# A nanobody against ribosomal silencing factor RsfS

The target was RsfS from Candidatus Kinetoplastibacterium: MCIDKLQQNIIEILEDLKSQDIVILDTKSNTILFDKMIITTSSSNRHGRAIATNLYKTKNKLNKSIKIEGVENGDWIIVDLEDIVVHIMQKDYRDLYDLESLWNK

The starting nanobody, numbered sequentially rather than by an antibody scheme, was: EVQLVESGGGLVQPGGSLRLSCVGSGRTSDILVTGWYRQAPGQEPEFLARILPYDVTDYADSVKGRFTISRDLAKSTVYLQMDYLKPEDTAVYYCNAGRWGSLEEAWGQGTQVTVSS

The predicted pose of the binder on its target:
């Protein structure tokens, strides 16, 4: 499975769970640890945890090792899918840390 | 609670180098983002660099190619390597950190960098 197919599968899950403002960024110039970052907005910590749980439950379909951080708090959750890292953030956290600015040059 | 302490500032000649350290203490496992800023007298604070989870780095255009941010998680320390320093780099340098579950960033006290002949 190529990274584009992995990306499409992740996007389908995020859309199915009604996460908002999905952004896909190329991170090759910022790190060597992964190739793409996906950022999406959750409406609550419970919604963010539900998104993360669904990504985890589909690990066989994604054919990836999945590591999740921040799920206990839920305001900002990071899902590591090896080639792609997904940030699930409540709007206040997304606005404060402005990860997208890394690419707005 | 998290406390940050900067060190490594000092006087250096133009063209020289310094490495700043930002050492965290307290609940450092909660730190997600660490950044460096500077402020010269009578000026607004200026963003320089930040390091995000999984070593994703971000630099202001004014310092790209001259400054490098890095970290050592085992030591709870973030570094700013500053090369090819110019008199215009003279300022107080601050680190800050954003954490899980908080919309308030922690700030260090600052360290002075002076670039002069």
């Amino acid at each position: 499975m190529c990274i584009d197919k992995l990306q499409q599968n992740i996007i389908e899950i995020l859309e199915d769970l009604k996460s908002q403002d999905i952004v896909i960024l190329d991170t090759k110039s910022n790190t060597i640890l992964f190739d793409k970052m996906i950022i999406t907005t959750s409406s609550s910590n419970r919604h963010g945890r539900a998104i993360a749980t669904n990504l985890y439950k589909t690990k066989n379909k994604l054919n990836k090792s999945i590591k999740i951080e921040g799920v206990e708090n839920g305001d900002w959750i990071i899902v590591d899918l090896e080639d792609i890292v997904v940030h699930i953030m409540q709007k206040d956290y997304r606005d404060l840390y402005d990860l997208e600015s890394l690419w707005n040059k | 609670e998290v406390q940050l302490v900067e060190s490594g500032g000092g006087l250096v000649q133009p063209g020289g180098s310094l490495r700043l350290s930002c050492v965290g203490s307290g609940r450092t496992s909660d730190i997600l983002v660490t950044g460096w800023y500077r402020q010269a007298p009578g000026q607004e604070p200026e963003f320089l660099a930040r390091i995000l989870p999984y070593d994703v780095t971000d630099y202001a255009d004014s310092v790209k190619g001259r400054f490098t941010i890095s970290r050592d998680l085992a030591k709870s320390t973030v570094y700013l390597q500053m090369d090819y320093l110019k008199p215009e780099d003279t300022a107080v340098y601050y680190c800050n950190a954003g954490r899980w579950g908080s919309l308030e960033e922690a700030w260090g006290q600052g360290t002075q960098v002076t670039v002069s002949s």

The site on the target comprised a helical region bearing Tyr93, Tyr97 and Leu102, strands bearing Glu69, Trp76, Ile78 and Asp80, and loops including Phe34, Asn73 and Asp75. All structures and effects on binding described here were computed, and none was measured. Each trial mutated the best design so far, the incumbent, and was compared with it.

## Trial 1: L52F and G101N

L52F with G101N was predicted to impair binding. In the binder, Leu52 of CDR2 had packed against target Leu99, while Gly101 of CDR3 lay near target Asn73, Asp75 and Tyr93. Both mutations added bulk, but the variant gave no reliable pose in which to check for crowding.

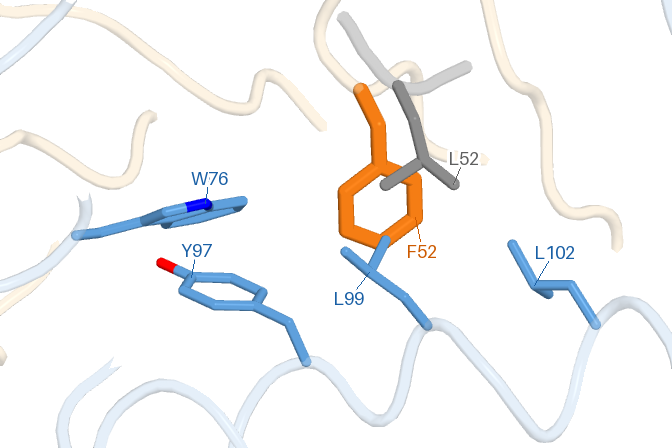
L52F, with the old side chain gray, the new one orange, and target Trp76, Tyr97, Leu99 and Leu102 blue. These views use one predicted model apiece and draw its polar contacts as dashes; the text goes by what most predictions agree on, which may be fewer bonds.

## Trial 2: L32I and S102T

The calculation favored L32I with S102T, and this variant became the incumbent. Ile32 in CDR1 still packed against target Trp76, and Thr102 in CDR3 kept the backbone hydrogen bond to target Tyr93. Binder Lys64 no longer sat near the like-charged target Lys105, but binder Arg99 lost a backbone bond to target Tyr97. The contacts offered no clear explanation.

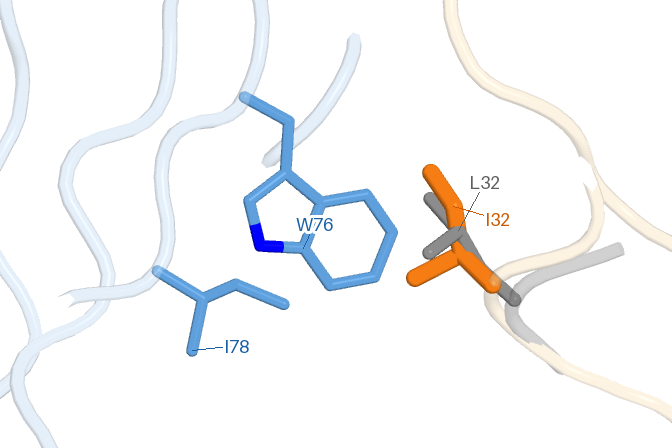
L32I beside target Trp76 and Ile78.

## Trial 3: I32L and G101E

I32L with G101E was strongly disfavored, and no dependable pose emerged. Leucine had already been accommodated at position 32, so suspicion fell on the loss of Gly101, whose backbone bonded to target Tyr93 in the incumbent. Glutamate would also have brought negative charge near target Asp75.

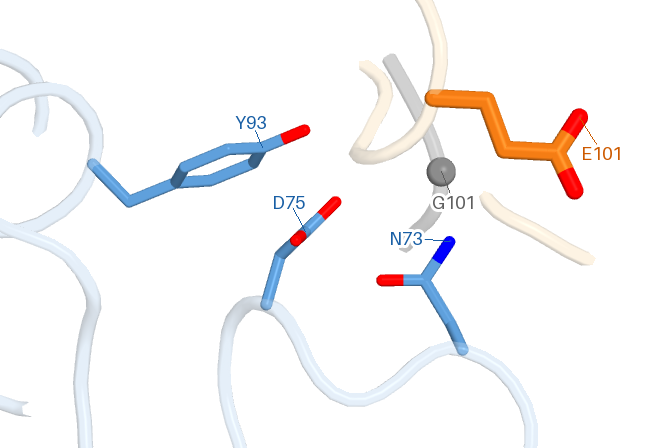
G101E with target Asn73, Asp75 and Tyr93.

## Trial 4: L52F and R99P

Combining L52F with R99P was predicted to impair binding. Phe52 added target Trp76 and Tyr97 to leucine's contacts, and Pro99 packed against target Trp76 and Tyr93, where arginine had made little contact. However, the pose shifted and binder Arg50 lost its hydrogen bonds to target Tyr97, Asp98 and Ser101. The extra packing apparently did not compensate.

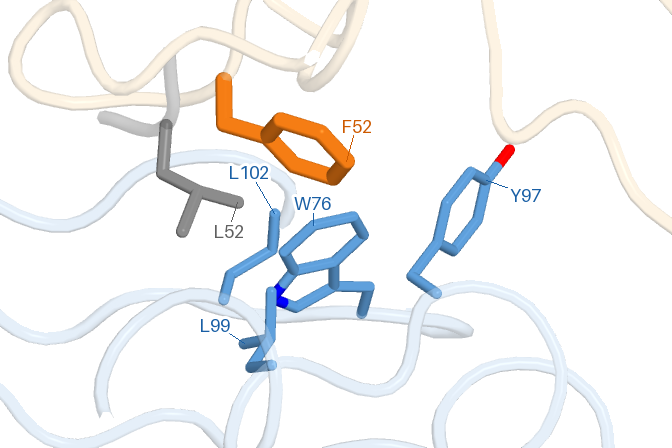
L52F among target Trp76, Tyr97, Leu99 and Leu102.

## Trial 5: L52W and E105Y

L52W with E105Y was predicted to impair binding severely, leaving the pose uncertain. Binder Glu105 had only grazed target Tyr97, whereas Leu52 had rested against target Leu99 and Leu102. Together with the phenylalanine variants, this suggested that an aromatic ring fitted poorly at position 52.

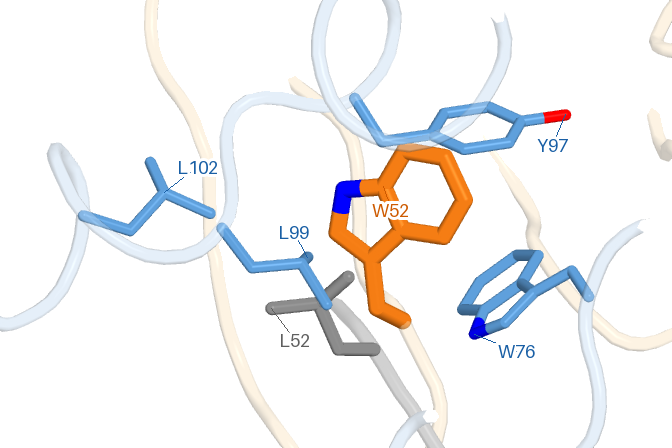
L52W against target Trp76, Tyr97, Leu99 and Leu102.

## Trial 6: Y54F and G101F

The calculation strongly disfavored Y54F with G101F and could not place the binder reliably. Tyr54 in CDR2 had packed against target Phe34, Asp80 and Val85 and hydrogen-bonded to Glu69. The pair removed its hydroxyl and put a large ring in place of Gly101, and either could have been responsible.

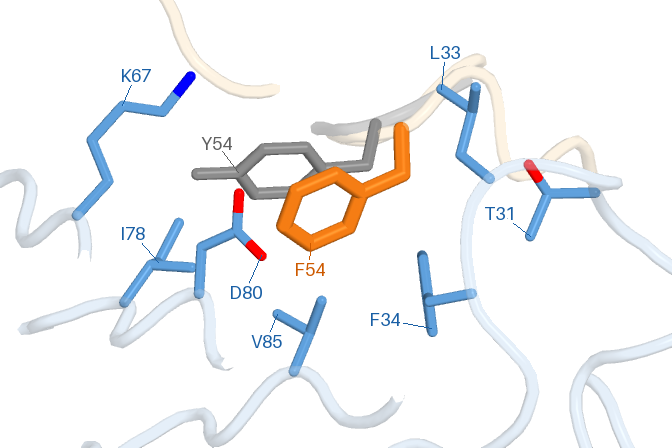
Y54F laid onto the earlier pose, near target Phe34, Ile78, Asp80 and Val85.

## Trial 7: D58L and G101R

D58L with G101R was also strongly disfavored, with no trustworthy pose. Binder Asp58 had packed against target Leu102, a reasonable neighbor for leucine. Amide, acidic, aromatic and basic replacements of Gly101 had now all fared poorly, suggesting a need for glycine's small size or flexibility, although none was tested alone.

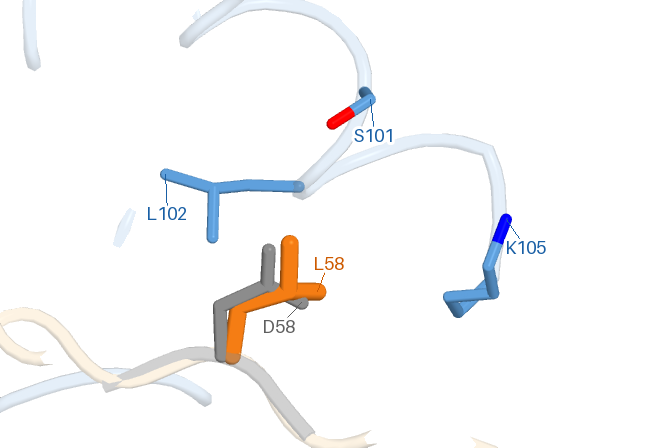
D58L laid onto the earlier pose, with target Ser101, Leu102 and Lys105.

## Trial 8: D58V and G98A

A large loss of binding was predicted for D58V with G98A. Valine replaced the carboxylate beside target Leu102, and alanine added a methyl group at a CDR3 position that had scarcely reached target Tyr97. Without a reliable pose, the cause remained open.

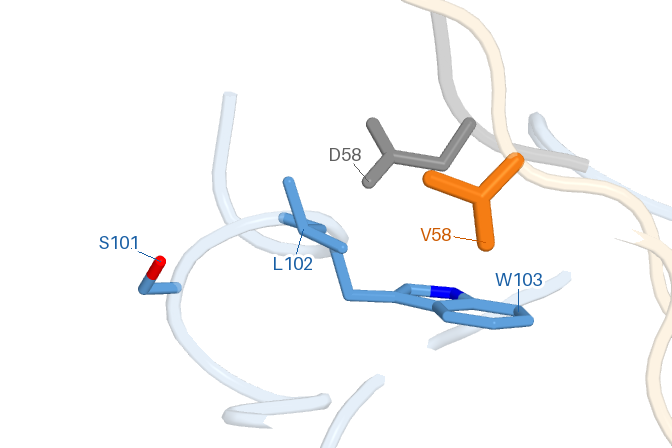
D58V near target Ser101, Leu102 and Trp103.

## Trial 9: Y54F and D55N

Y54F with D55N left predicted binding about the same, and the incumbent stayed. Phe54 gave up tyrosine's hydrogen bonds and packed against target Lys67, Ile68, Glu69, Ile78 and Asp80, while Asn55 largely lost aspartate's contact with target Leu33. The hydroxyl thus seemed dispensable here, pointing to G101F as the likelier problem in trial 6.

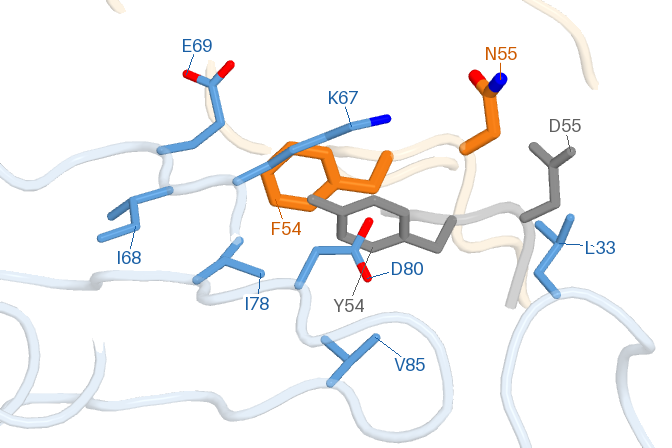
Y54F and D55N with target Leu33, Lys67, Glu69, Ile78 and Asp80.

## Trial 10: V56I and D58F

The calculation was indifferent to V56I with D58F, so neither was kept. Ile56 retained target Phe34 but exchanged Thr31 and Met37 for Val85. Phe58 extended beyond target Leu102 to Met37, Leu99 and Trp103. This broader hydrophobic contact may have been offset by binder Arg50 losing its bonds to target Asp98 and Ser101.

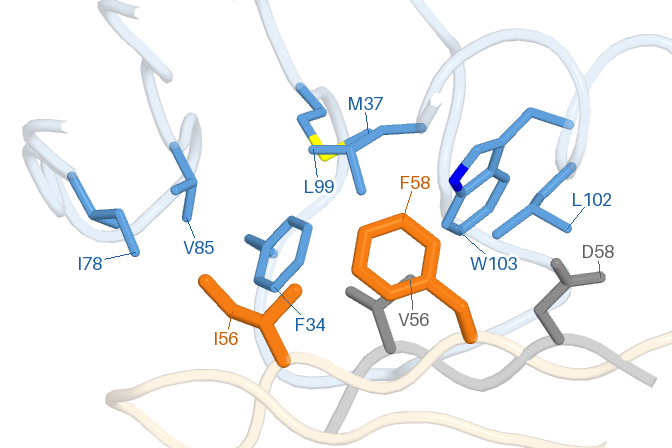
V56I and D58F with target Phe34, Met37, Val85, Leu99, Leu102 and Trp103.

## Trial 11: V56L and W100R

V56L with W100R was predicted to improve binding greatly, and both were carried forward. Leu56 kept valine's packing against target Thr31 and Met37. Arg100 lost tryptophan's packing against target Glu69 and Trp76 but retained contact with Gly70 and Asn73 and the hydrogen bond to the Trp76 backbone. Its positive charge plausibly suited the nearby target Glu69 and Asp75, although no salt bridge appeared. Elsewhere, binder Tyr54 switched its side-chain bond from target Glu69 to Asp80.

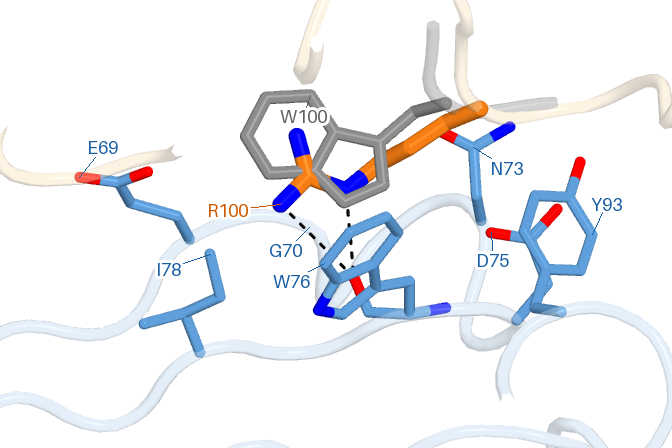
W100R among target Glu69, Gly70, Asn73, Asp75 and Trp76.

## Trial 12: Y54N and G98V

Y54N with G98V was strongly disfavored. Asn54 touched only target Ile78, giving up tyrosine's packing against Phe34, Asp80 and Val85 and its bond to Asp80. Val98 gained no new contact, and binder Arg50 lost bonds to target Asp98 and Ser101. Losing the ring probably mattered, though valine may also have distorted CDR3.

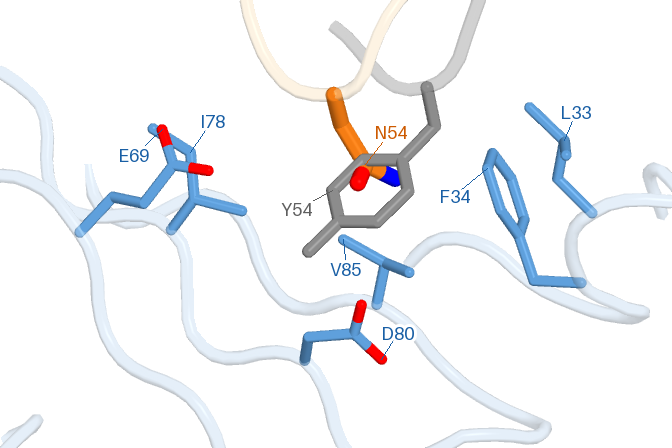
Y54N with target Phe34, Ile78, Asp80 and Val85.

## Trial 13: I32L and T102S

The reversions I32L and T102S made little difference to predicted binding and were not adopted. Leu32 still packed against target Trp76, and Ser102 kept the backbone bond to target Tyr93, although binder Arg99 and Gly101 lost theirs. The advantage seen in trial 2 apparently depended on the surrounding sequence.

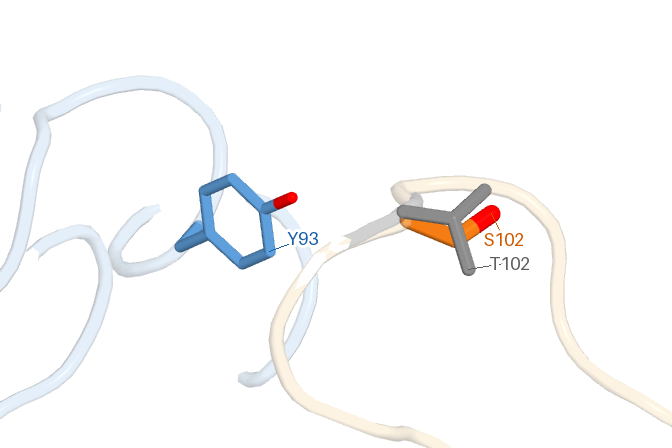
T102S beside target Tyr93.

## Trial 14: R50Y and E105F

R50Y with E105F was predicted to impair binding sharply. Tyr50 packed against target Leu102 but lacked arginine's hydrogen bonds to Ser101 and the backbone of Tyr97 and Asp98. Phe105 likewise traded a bond to target Tyr97 for packing against Leu96 and Tyr97. Aromatic contact seemed a poor substitute for these polar interactions.

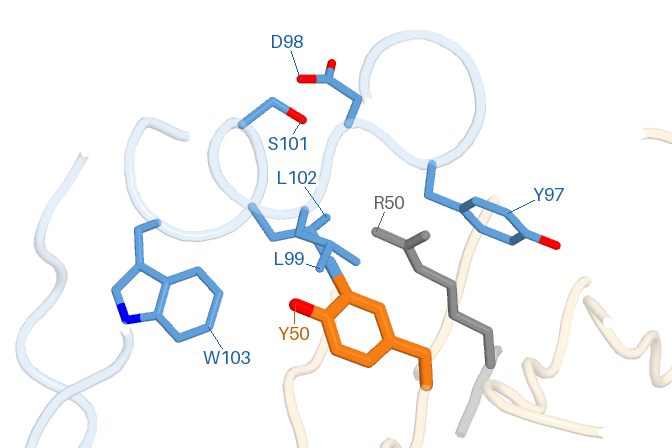
R50Y with target Tyr97, Asp98, Ser101 and Leu102.

## Trial 15: G98Y and T102S

The calculation strongly disfavored G98Y with T102S. Tyr98 reached target Trp76, Tyr93 and Tyr97, far more than glycine had, while Ser102 kept its backbone bond. Binder Arg50 again lost its bonds to target Asp98 and Ser101. Since serine had been tolerated in trial 13, replacing Gly98 was the likelier cause.

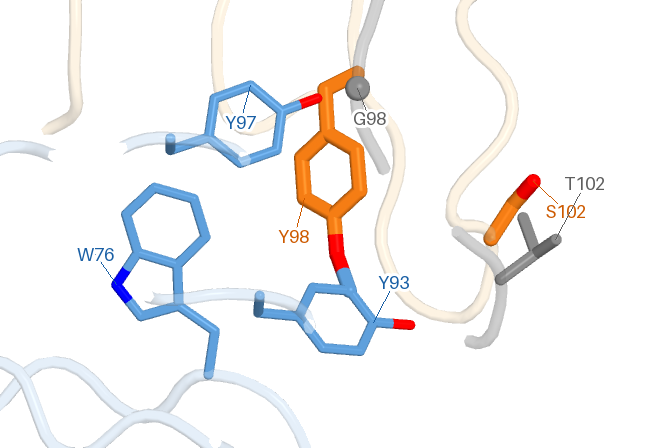
G98Y and T102S with target Trp76, Tyr93 and Tyr97.

## Trial 16: I32V and P53D

I32V with P53D was predicted to impair binding considerably. Val32 kept the contact with target Trp76. Asp53 in CDR2 packed against target Ile78, as proline had, but placed a carboxylate close to target Glu69. Charge repulsion and the loss of proline's rigidity were both plausible causes.

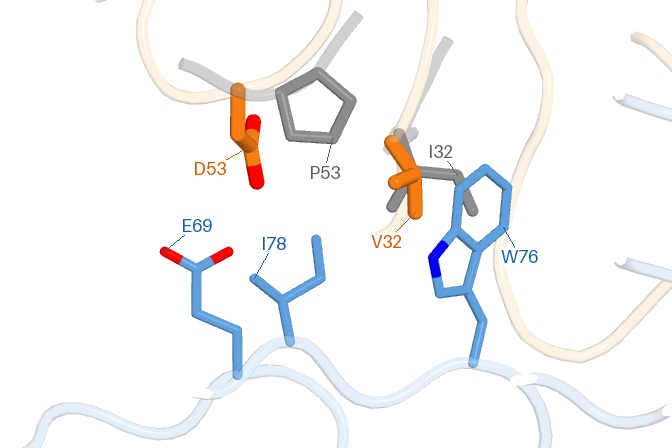
P53D and I32V with target Glu69, Trp76 and Ile78.

## Trial 17: I32L and R100W

I32L with R100W was strongly disfavored. Leu32 still met target Trp76, while Trp100 kept arginine's contacts and regained packing against target Glu69 and Trp76. Because I32L had been tolerated in trial 13, the result suggested that arginine's charge was worth more than tryptophan's larger surface.

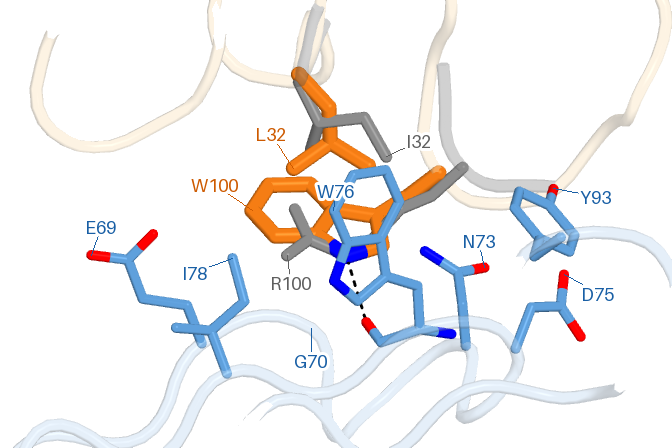
R100W and I32L with target Glu69, Gly70, Asn73, Asp75 and Trp76.

## Trial 18: R100W and T102S

Pairing R100W with T102S was also predicted to impair binding greatly. Trp100 packed against target Glu69, Gly70, Trp76 and Ile78 but lacked the bond to the Trp76 backbone. Ser102 kept its bond, whereas binder Gly101 lost backbone bonds to target Asp75 and Tyr93. Two large setbacks sharing R100W implicated Arg100 in the gain of trial 11.

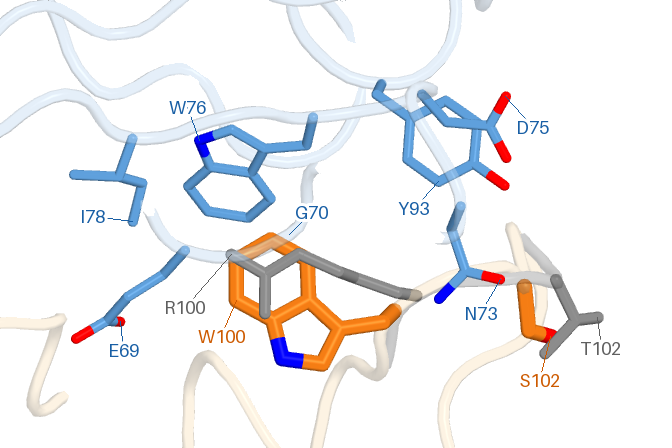
R100W and T102S with target Glu69, Gly70, Trp76, Ile78 and Tyr93.

## Trial 19: T57F and E104R

The calculation favored T57F with E104R, and both entered the incumbent. Phe57 in CDR2, like threonine, only brushed target Leu102, and neither residue at CDR3 position 104 contacted the target consistently. Binder Tyr54 gained packing against target Ile78 and a bond to Glu69. The mutated residues' own contacts did not explain the gain, though added positive charge may have suited the acidic site.

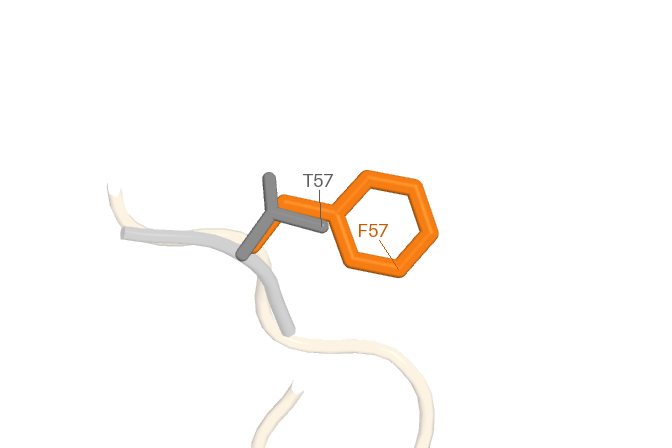
T57F, with no target residue close enough to be drawn.

## The final design

The best design carried L32I, V56L, T57F, W100R, S102T and E104R. Its modelled interface was confident, and the calculation strongly favored it over the start.

Its sequence was: EVQLVESGGGLVQPGGSLRLSCVGSGRTSDIIVTGWYRQAPGQEPEFLARILPYDLFDYADSVKGRFTISRDLAKSTVYLQMDYLKPEDTAVYYCNAGRRGTLREAWGQGTQVTVSS

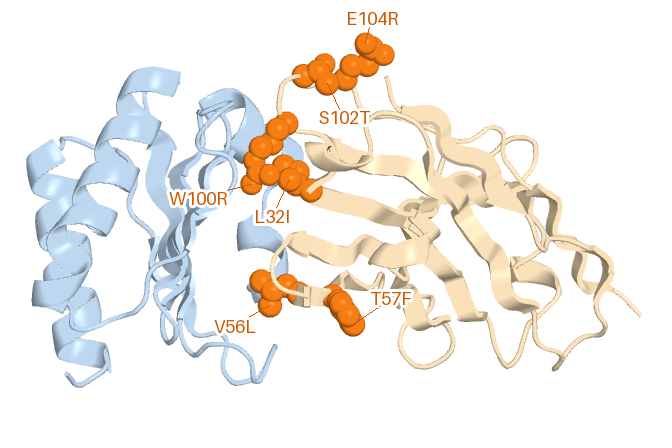
The final complex, with the target pale blue, the binder pale orange and the side chains that differ from the start as orange spheres.

## What the target wanted from a binder

The predictions favored arginine at binder position 100, beside the target's acidic Glu69 and Asp75, and at position 50, where it bonded to target Tyr97, Asp98 and Ser101. They also favored an aromatic ring at position 54, where tyrosine packed against target Phe34, Ile78 and Val85 and bonded to Glu69 and Asp80.

Modest nonpolar side chains supplied much of the remaining packing: binder Ile32, Val33 and Pro53 against target Trp76, Leu52 against target Leu99, Leu56 against target Phe34 and Met37, and Leu103 against target Tyr93 and Leu96. The CDR3 backbone bonded to target Asp75 and Tyr93.

Variants were disfavored when they replaced binder Gly98 or Gly101, put an aromatic residue at position 52, or placed an acid at position 53 near target Glu69. Because all mutations came in pairs, these preferences remained inferences, but added packing alone was a poor guide to predicted binding.